The target is MinC from Pseudomonadota, a septum site-determining protein that helps bacteria divide in the right place. The site is mostly a surface of strands and loops, with hydrophobic side chains among a few charged ones.

Target sequence: AASGGLMLKAPLRSGKAIVHPDGDVIVLGSVASGSEIIAAGSIHVYGTLRGRASAGALGNRGARIFCRKNEAELLAVDGWYVTAEEMEGVSRGKPVQAFLDGDALRVSTLS

Starting nanobody (VHH): QVQLVESGGGSVQAGGSLRLSCAASGYISDGQIVGWFRQAPGKEREGVAALFPRYDVLYYADSVKGRFTVSLDNAKNTVYLQMNSLKPEDTALYYCAAKDRPSPSSTSRRSPSYWGQGTQVTVSA

Predicted complex (target, then binder):
């Protein structure tokens, strides 16, 4: 992680938000439905991601989102995003990374 | 649908101050990220200062912390950047930006960003 990373050593509970404009966010736990993470850098969720996650929020196109189980409402990098509907039957329920590939946000299964 | 017009740029000697203004022609919602970016010749555009109004969170680049202050006047629909203790390294074209927070949508794969045309700041030694 880059200098200025933020580590949350507990689950992010429903209705809560993390807004970290100085770097990466690491969550050692799950992220509840109705919660939100906004980070200038990358987002790492060591658990199930059910809320919304927006990496690279200040223009870092190289930022990525990682989670152990993808149940997200929305994943975004630098304003490019996919929704739960678009991920149904493709990447939902799986360990994934999300990243920009040209003009598209890709969500790939982690092996 | 937000149009942004910067003003307040100019030339100043090192140690001086300038205040940039960014007048918005449309509504700035609390769900947007608003702030200032700059680009020096031959360099990439970088974030300088930003506000996350919904969350009451501020961002400043390390190079400007303690010297620059960003603020938003909702009544005037105007974003400000107070720049104190200016250094030659601060010389750049300064852009105001408003970025929509991504939200569920079936129509577009990118949330909108709105940019002004920029205002030049030149700091002489």
């Amino acid at each position: 992680a880059a200098s200025g990373g933020l580590m949350l050593k507990a689950p992010l509970r429903s209705g809560k938000a993390i807004v970290h404009p100085d770097g990466d966010v690491i969550v050692l736990g799950s992220v509840a439905s109705g919660s939100e993470i906004i980070a200038a850098g990358s987002i790492h969720v060591y658990g199930t991601l059910r809320g919304r996650a927006s990496a690279g929020a200040l223009g870092n196109r190289g930022a990525r989102i990682f989670c152990r189980k993808n149940e997200a409402e929305l994943l975004a990098v630098d304003g490019w995003y996919v929704t739960a509907e678009e991920m149904e039957g493709v990447s939902r329920g799986k360990p994934v990374q999300a990243f920009l590939d040209g003009d598209a946000l890709r969500v790939s299964t982690l092996s | 649908q937000v149009q942004l017009v910067e003003s307040g740029g100019g030339s100043v000697q090192a140690g001086g101050s300038l205040r940039l203004s960014c007048a918005a022609s449309g509504y700035i919602s609390d769900g947007q990220i608003v702030g200032w970016f700059r680009q020096a010749p031959g360099k990439e555009r970088e974030g300088v200062a930003a506000l996350f109004p919904r969350y009451d969170v501020l961002y400043y680049a390390d190079s400007v912390k303690g010297r620059f202050t960003v603020s938003l006047d909702n009544a005037k629909n105007t974003v400000y950047l107070q720049m104190n203790s200016l250094k030659p390294e601060d010389t750049a074209l300064y852009y105001c930006a408003a970025k929509d927070r991504p939200s569920p949508s079936s129509t577009s794969r990118r949330s909108p960003s709105y940019w002004g045309q920029g205002t030049q700041v030149t700091v002489s030694a």

Numbering runs sequentially along each chain, with no antibody scheme. All structures and binding outcomes here are predictions, and none has been checked by experiment.

At the start, the binder's CDR2 lays F52, Y55, V57 and Y59 over a hydrophobic patch made of target A17, V19, P21, I38 and L58. CDR3 rests two prolines around target L74 and hydrogen bonds through its backbone to target G79 and Y81. Each candidate is built from, and compared with, the best design so far, called the baseline.

## Candidate 1: I33->V, F52->L, S111->N

Our model estimates that I33->V, F52->L and S111->N together greatly diminish binding. In the baseline, CDR1's I33 grazes target A57 and L58, CDR2's F52 covers target V19, P21 and L58, and CDR3's S111 hydrogen bonds to target G79. Losing the aromatic ring could leave the patch poorly covered, but the variant has no reliable pose and the swaps cannot be separated. The baseline stays.

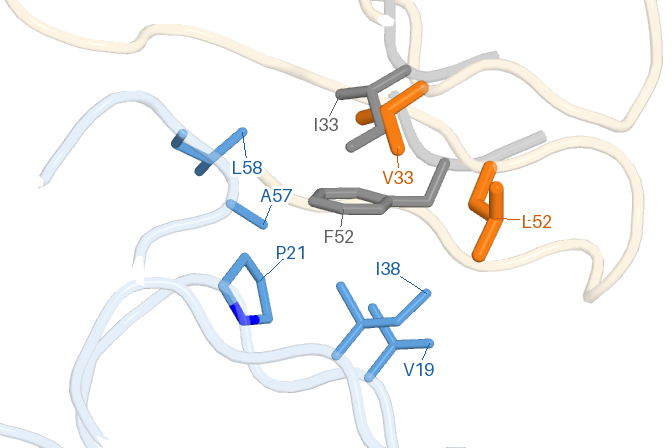
Binder swaps F52->L and I33->V, with old side chains in gray, new ones in orange, and target V19, P21, I38, A57 and L58 in blue. In every panel, a dashed line is a polar contact in that particular model; some don't hold up in repeat predictions, and the text doesn't count them.

## Candidate 2: S111->F

Within CDR3, the S111->F change decreases predicted affinity. Phenylalanine keeps the backbone hydrogen bond to target G79 and trades serine's side-chain bond for packing against target G79 and Y81. Binder K99 also gains a salt bridge to target D78. The added contacts do not explain the loss, though a bulky ring may sit awkwardly where the backbones meet. The swap is dropped.

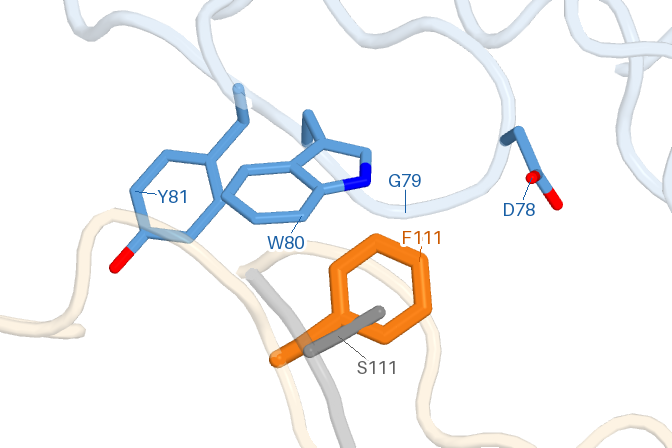
Binder swap S111->F beside target D78, G79, W80 and Y81.

## Candidate 3: R109->N

R109->N in CDR3 is predicted to have little effect on binding. Arginine pairs its backbone with that of target Y81 and forms a salt bridge to target E86. Asparagine keeps the pairing and offers side-chain hydrogen bonds to both residues, while binder R101 gains packing against target E36. The positive charge at 109 therefore seems dispensable, but the baseline is unchanged.

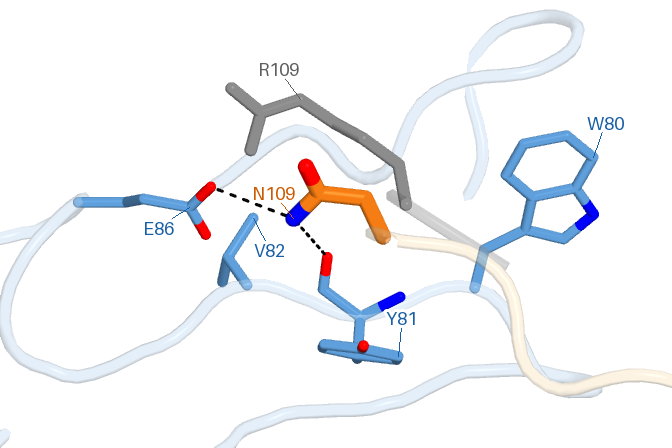
Binder swap R109->N with target W80, Y81, V82 and E86.

## Candidate 4: R101->S, S103->T, S111->A

The computed affinity conferred by R101->S, S103->T and S111->A, all in CDR3, exceeds that of the baseline. Binder R101 forms a salt bridge to target E36 but also sits near the positive target R52, whereas serine makes no lasting contact. Position 103 skims target L74 and Y81 either way, and A111 retains the backbone bond to target G79. Relief of charge repulsion is plausible, although no swap is isolated. All three carry forward.

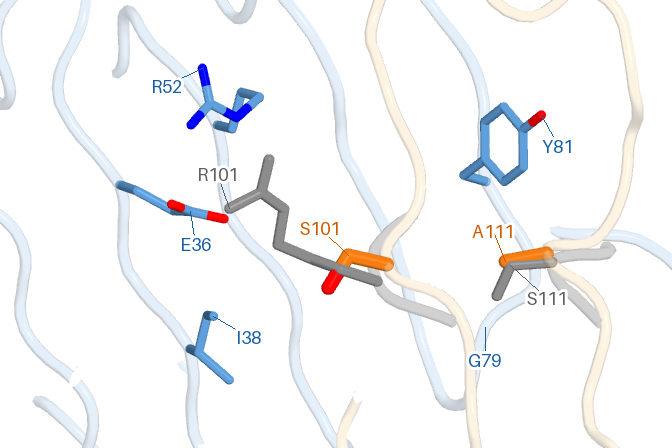
Binder swaps S111->A and R101->S with target E36, I38, R52, G79 and Y81.

## Candidate 5: R109->H

R109->H within the CDR3 binding region is predicted to favor binding. Histidine preserves the backbone pairing with target Y81 and gives up the salt bridge to E86, on a target helix. That again suggests the bridge is unnecessary, but the contacts do not show why histidine does better. H109 joins the baseline.

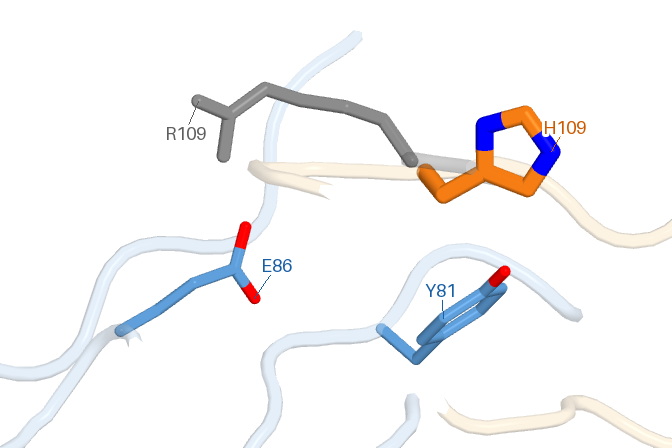
Binder swap R109->H next to target Y81 and E86.

## Candidate 6: K99->L

Our model estimates that K99->L leaves binding about the same. This CDR3 lysine only brushes target A57 and D78, and leucine brushes A57 alone. With so little contact, there is probably little to gain or lose by exchanging a charge for a hydrophobic group. K99 stays.

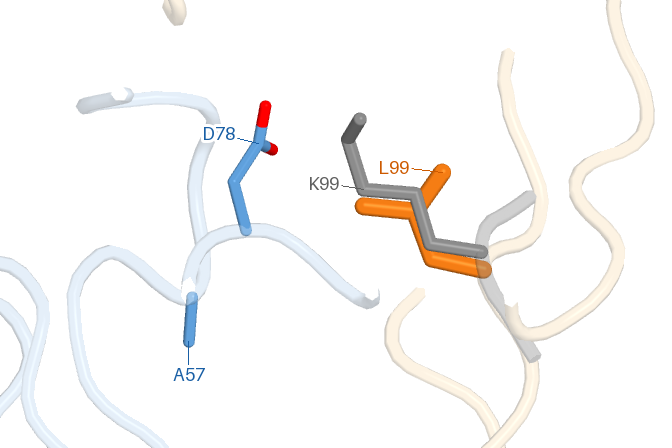
Binder swap K99->L near target A57 and D78.

## Candidate 7: F52->Y, Y55->H, V57->A

Within CDR2, the F52->Y, Y55->H and V57->A changes sharply decrease predicted affinity. All three original residues touch target V19, and Y55 also lies against target A17 and I38 while hydrogen bonding to target E36. The variant cannot be placed with confidence. Smaller or more polar side chains presumably suit this greasy surface less well, and none is kept.

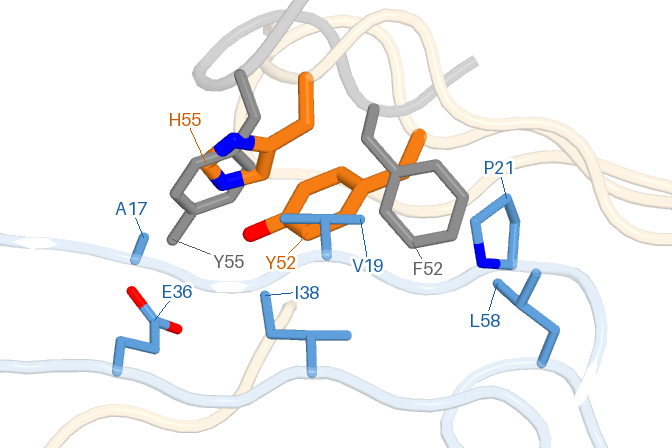
Binder swaps Y55->H and F52->Y with target A17, V19, P21, E36, I38 and L58.

## Candidate 8: Y59->R, R110->Y, A111->D

Y59->R, R110->Y and A111->D are predicted to weaken binding severely. In the baseline, CDR2's Y59 rests on target P21 and L58, while CDR3's R110 and A111 meet target W80 and G79. No dependable pose emerges for the variant. A charge on the hydrophobic patch, or another beside the paired backbones, could be costly to bury. The baseline stands.

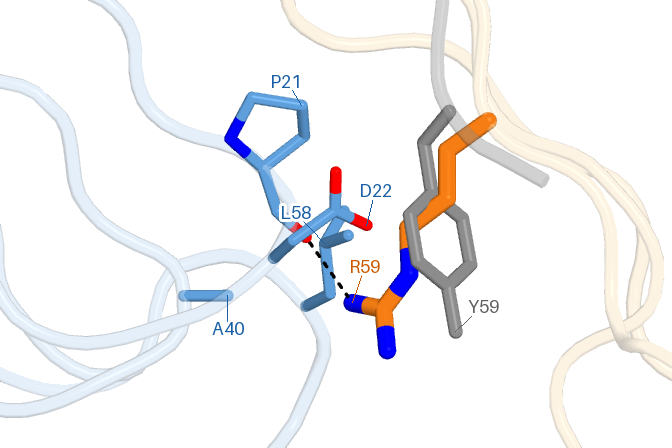
Binder swap Y59->R with target P21, D22, A40 and L58.

## Candidate 9: S101->I, S105->D

The modelled affinity with S101->I and S105->D in CDR3 exceeds the baseline's. Isoleucine reaches target I38, where serine had no stable partner, and aspartate loses position 105's faint touch on target Y81. Binder framework residue F37 now meets target L58, and binder P102 adds target G79. Extra hydrophobic packing is a reasonable explanation, though this pair alone cannot establish it. Both swaps carry forward.

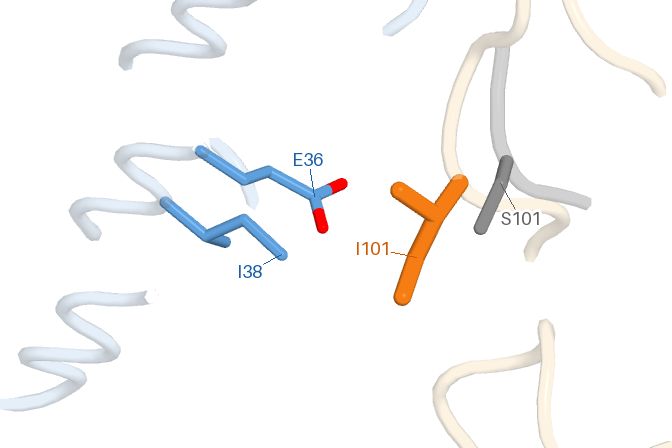
Binder swap S101->I beside target E36 and I38.

## Candidate 10: Y55->N, P102->Y, S108->T

Y55->N, P102->Y and S108->T within the binding loops strongly disfavor predicted binding. In CDR2, N55 keeps only target V19, losing A17, I38 and E36. In CDR3, Y102 leaves proline's seat on target L74, A76, G79 and Y81 for target E36 and R52, while T108 still hydrogen bonds to target Y81. Binder F37 and P104 lose their packing as I33 and T103 gain some. Disturbing both hydrophobic areas probably outweighs the new contacts, and the set is discarded.

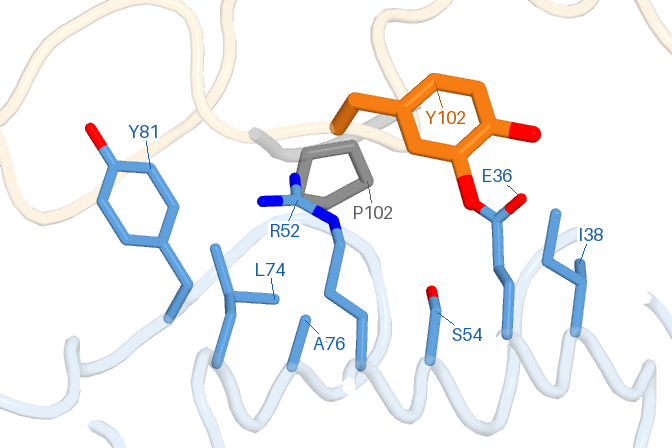
Binder swap P102->Y with target E36, R52, L74, A76 and Y81.

## Candidate 11: A50->T, Y55->R, P102->L

Our model estimates that A50->T, Y55->R and P102->L greatly diminish binding. CDR2's A50 hardly reaches target L58, but binder Y55 and P102 sit firmly on the two hydrophobic areas. Arginine brings a charge to the first, and leucine removes a ring that may shape CDR3 over the second. Without a trustworthy pose, these remain guesses. The baseline holds.

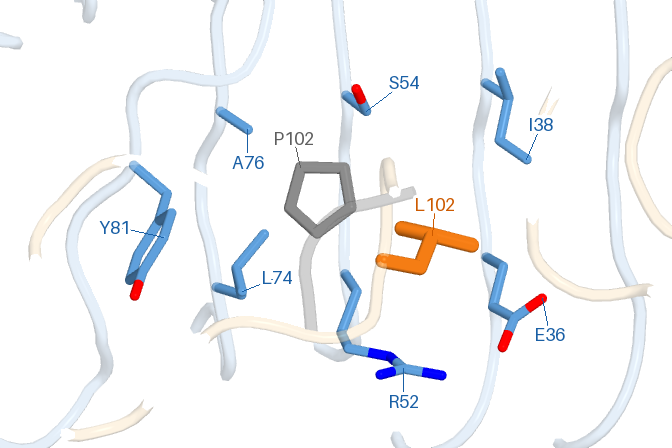
Binder swap P102->L with target I38, R52, L74, A76 and Y81.

## Candidate 12: S108->G

Within CDR3, the S108->G change does not appreciably alter predicted affinity. This residue bonds to target Y81 through its backbone, which glycine can also do. Binder S106 and T107 add contacts with that tyrosine while P104 loses target L74, so the shifts may cancel. S108 stays.

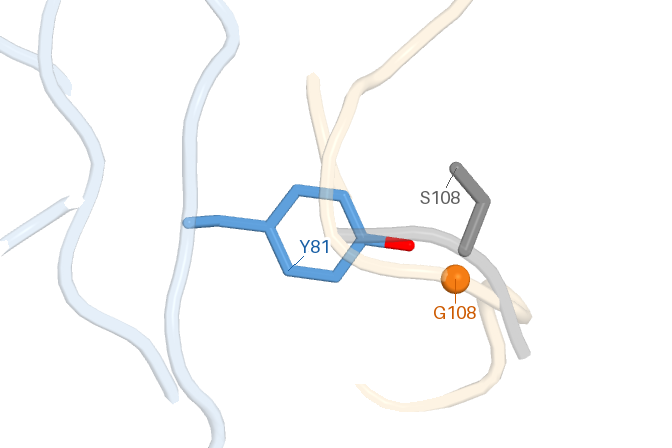
Binder swap S108->G beside target Y81.

## Candidate 13: G31->N, S106->D, S108->G

G31->N, S106->D and S108->G have essentially no effect on computed binding. CDR1 position 31 has no persistent target contact either way. In CDR3, D106 leans on target Y81 in place of serine's hydrogen bond, G108 keeps its backbone bond, and P104 again loses target L74. This stretch appears to tolerate some variation, but nothing carries forward.

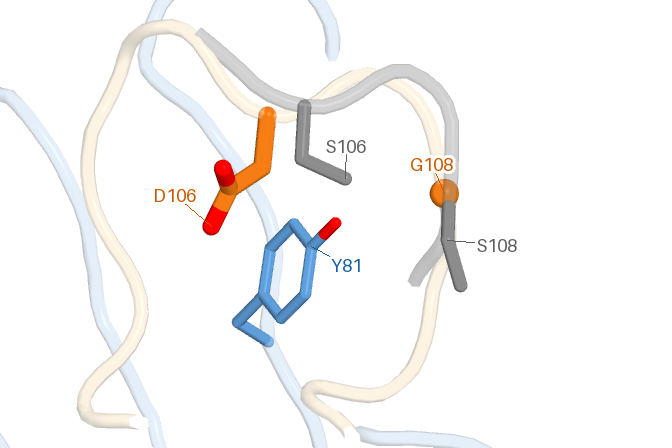
Binder swaps S106->D and S108->G around target Y81.

## Candidate 14: I101->S

The predicted affinity conferred by I101->S trails that of the baseline. Serine loses the contact with target I38, and binder F37, P102 and P104 lose packing on target L58, G79 and L74, respectively. Because binder D105 remains, this reversal isolates the isoleucine's value. It seems both to cover a hydrophobic spot and to help seat CDR3, and it is retained.

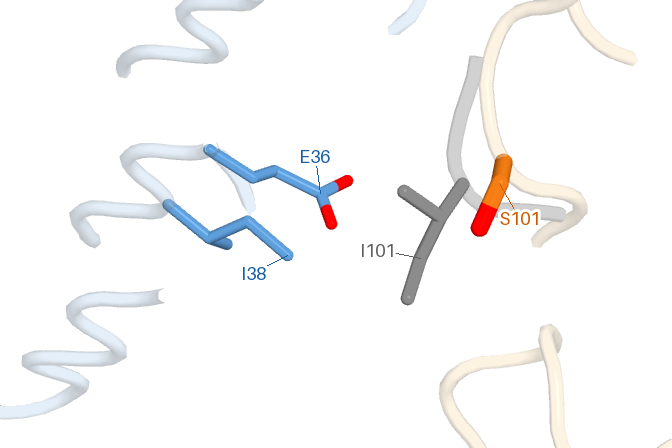
Binder swap I101->S with target E36 and I38.

## Candidate 15: L58->P, P102->L, R110->L

L58->P, P102->L and R110->L in the binder's loops are expected to disfavor binding strongly. CDR2 position 58 only grazes target P21 before and after, though proline could strain the backbone. In CDR3, L102 abandons the surface around target L74 for target E36, I38 and R52, while L110 keeps target W80 and adds G79. Binder I33, F52 and R54 gain contacts, and F37 loses its own. The displacement at 102 echoes candidate 10 and is a suspect, though unproven. The swaps are dropped.

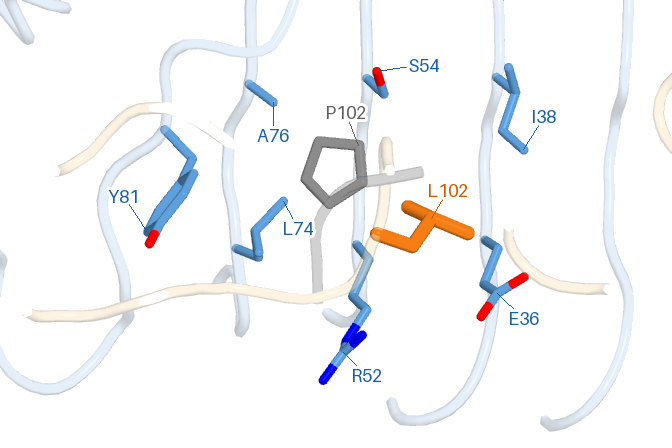
Binder swap P102->L among target E36, I38, R52, L74 and Y81.

## Candidate 16: Q32->Y, S106->D

Our model estimates that Q32->Y and S106->D diminish binding. CDR1 position 32 makes no consistent target contact in either form, and D106 again replaces a hydrogen bond to target Y81 with packing. Since candidate 13 tolerates the same aspartate, the cost could come from the new tyrosine or from the combination; the contacts do not settle it. The baseline stays.

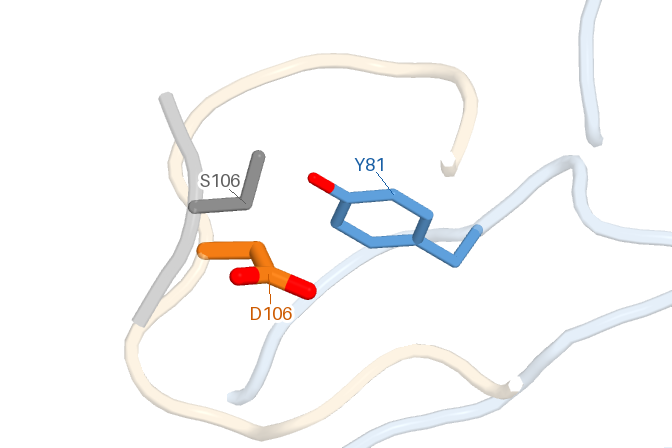
Binder swap S106->D next to target Y81.

## Candidate 17: Y59->L, S108->V, R110->Y

Within the binder, Y59->L, S108->V and R110->Y steeply decrease predicted affinity. The baseline uses CDR2's Y59 against target P21 and L58, and CDR3's S108 and R110 against target Y81 and W80. Leucine may cover less than the flat ring does, and bulkier shapes may crowd CDR3, but there is no credible pose to check. None is adopted.

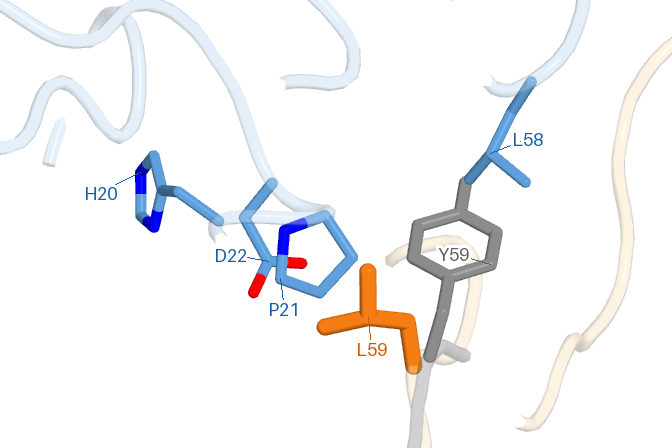
Binder swap Y59->L, with the variant laid onto the earlier design's pose, beside target H20, P21, D22 and L58.

## The resulting design

The best design overall is candidate 9: QVQLVESGGGSVQAGGSLRLSCAASGYISDGQIVGWFRQAPGKEREGVAALFPRYDVLYYADSVKGRFTVSLDNAKNTVYLQMNSLKPEDTALYYCAAKDIPTPDSTSHRAPSYWGQGTQVTVSA

It carries R101->I, S103->T, S105->D, R109->H and S111->A, all in CDR3. It is predicted to bind far better than the start, with a confidently modelled interface.

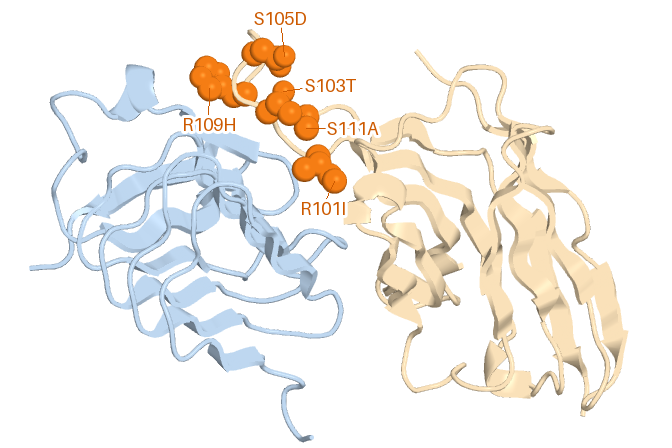
The whole final complex, with the target in pale blue, the binder in pale orange and side chains that differ from the start as orange spheres.

## What this target wants

The predictions favor aromatic and hydrophobic cover over target A17, V19, P21, I38 and L58, supplied by binder F52, Y55, V57 and Y59 with help from F37. Y55 also offers a hydrogen bond to target E36. At binder 101, they favor a hydrophobic side chain such as isoleucine that reaches target I38, and at 102 a proline seated on target L74, A76 and Y81, with P104 alongside.

Along target G79 to Y81, backbone hydrogen bonds from binder 108, 109 and 111 appear to do much of the work, while binder R110 lies against target W80. Serine or glycine serves at 108, and a small residue suits 111. Histidine is the best residue tried at 109, and it hydrogen bonds to target E86 in the final model.

The predictions argue against a bulky ring at binder 111, shrinking I101 to serine and, more tentatively, a positive charge beside target R52. Above all, they favor leaving binder F52, Y55, Y59 and P102 alone: every large predicted loss replaces at least one of them, although always alongside other swaps.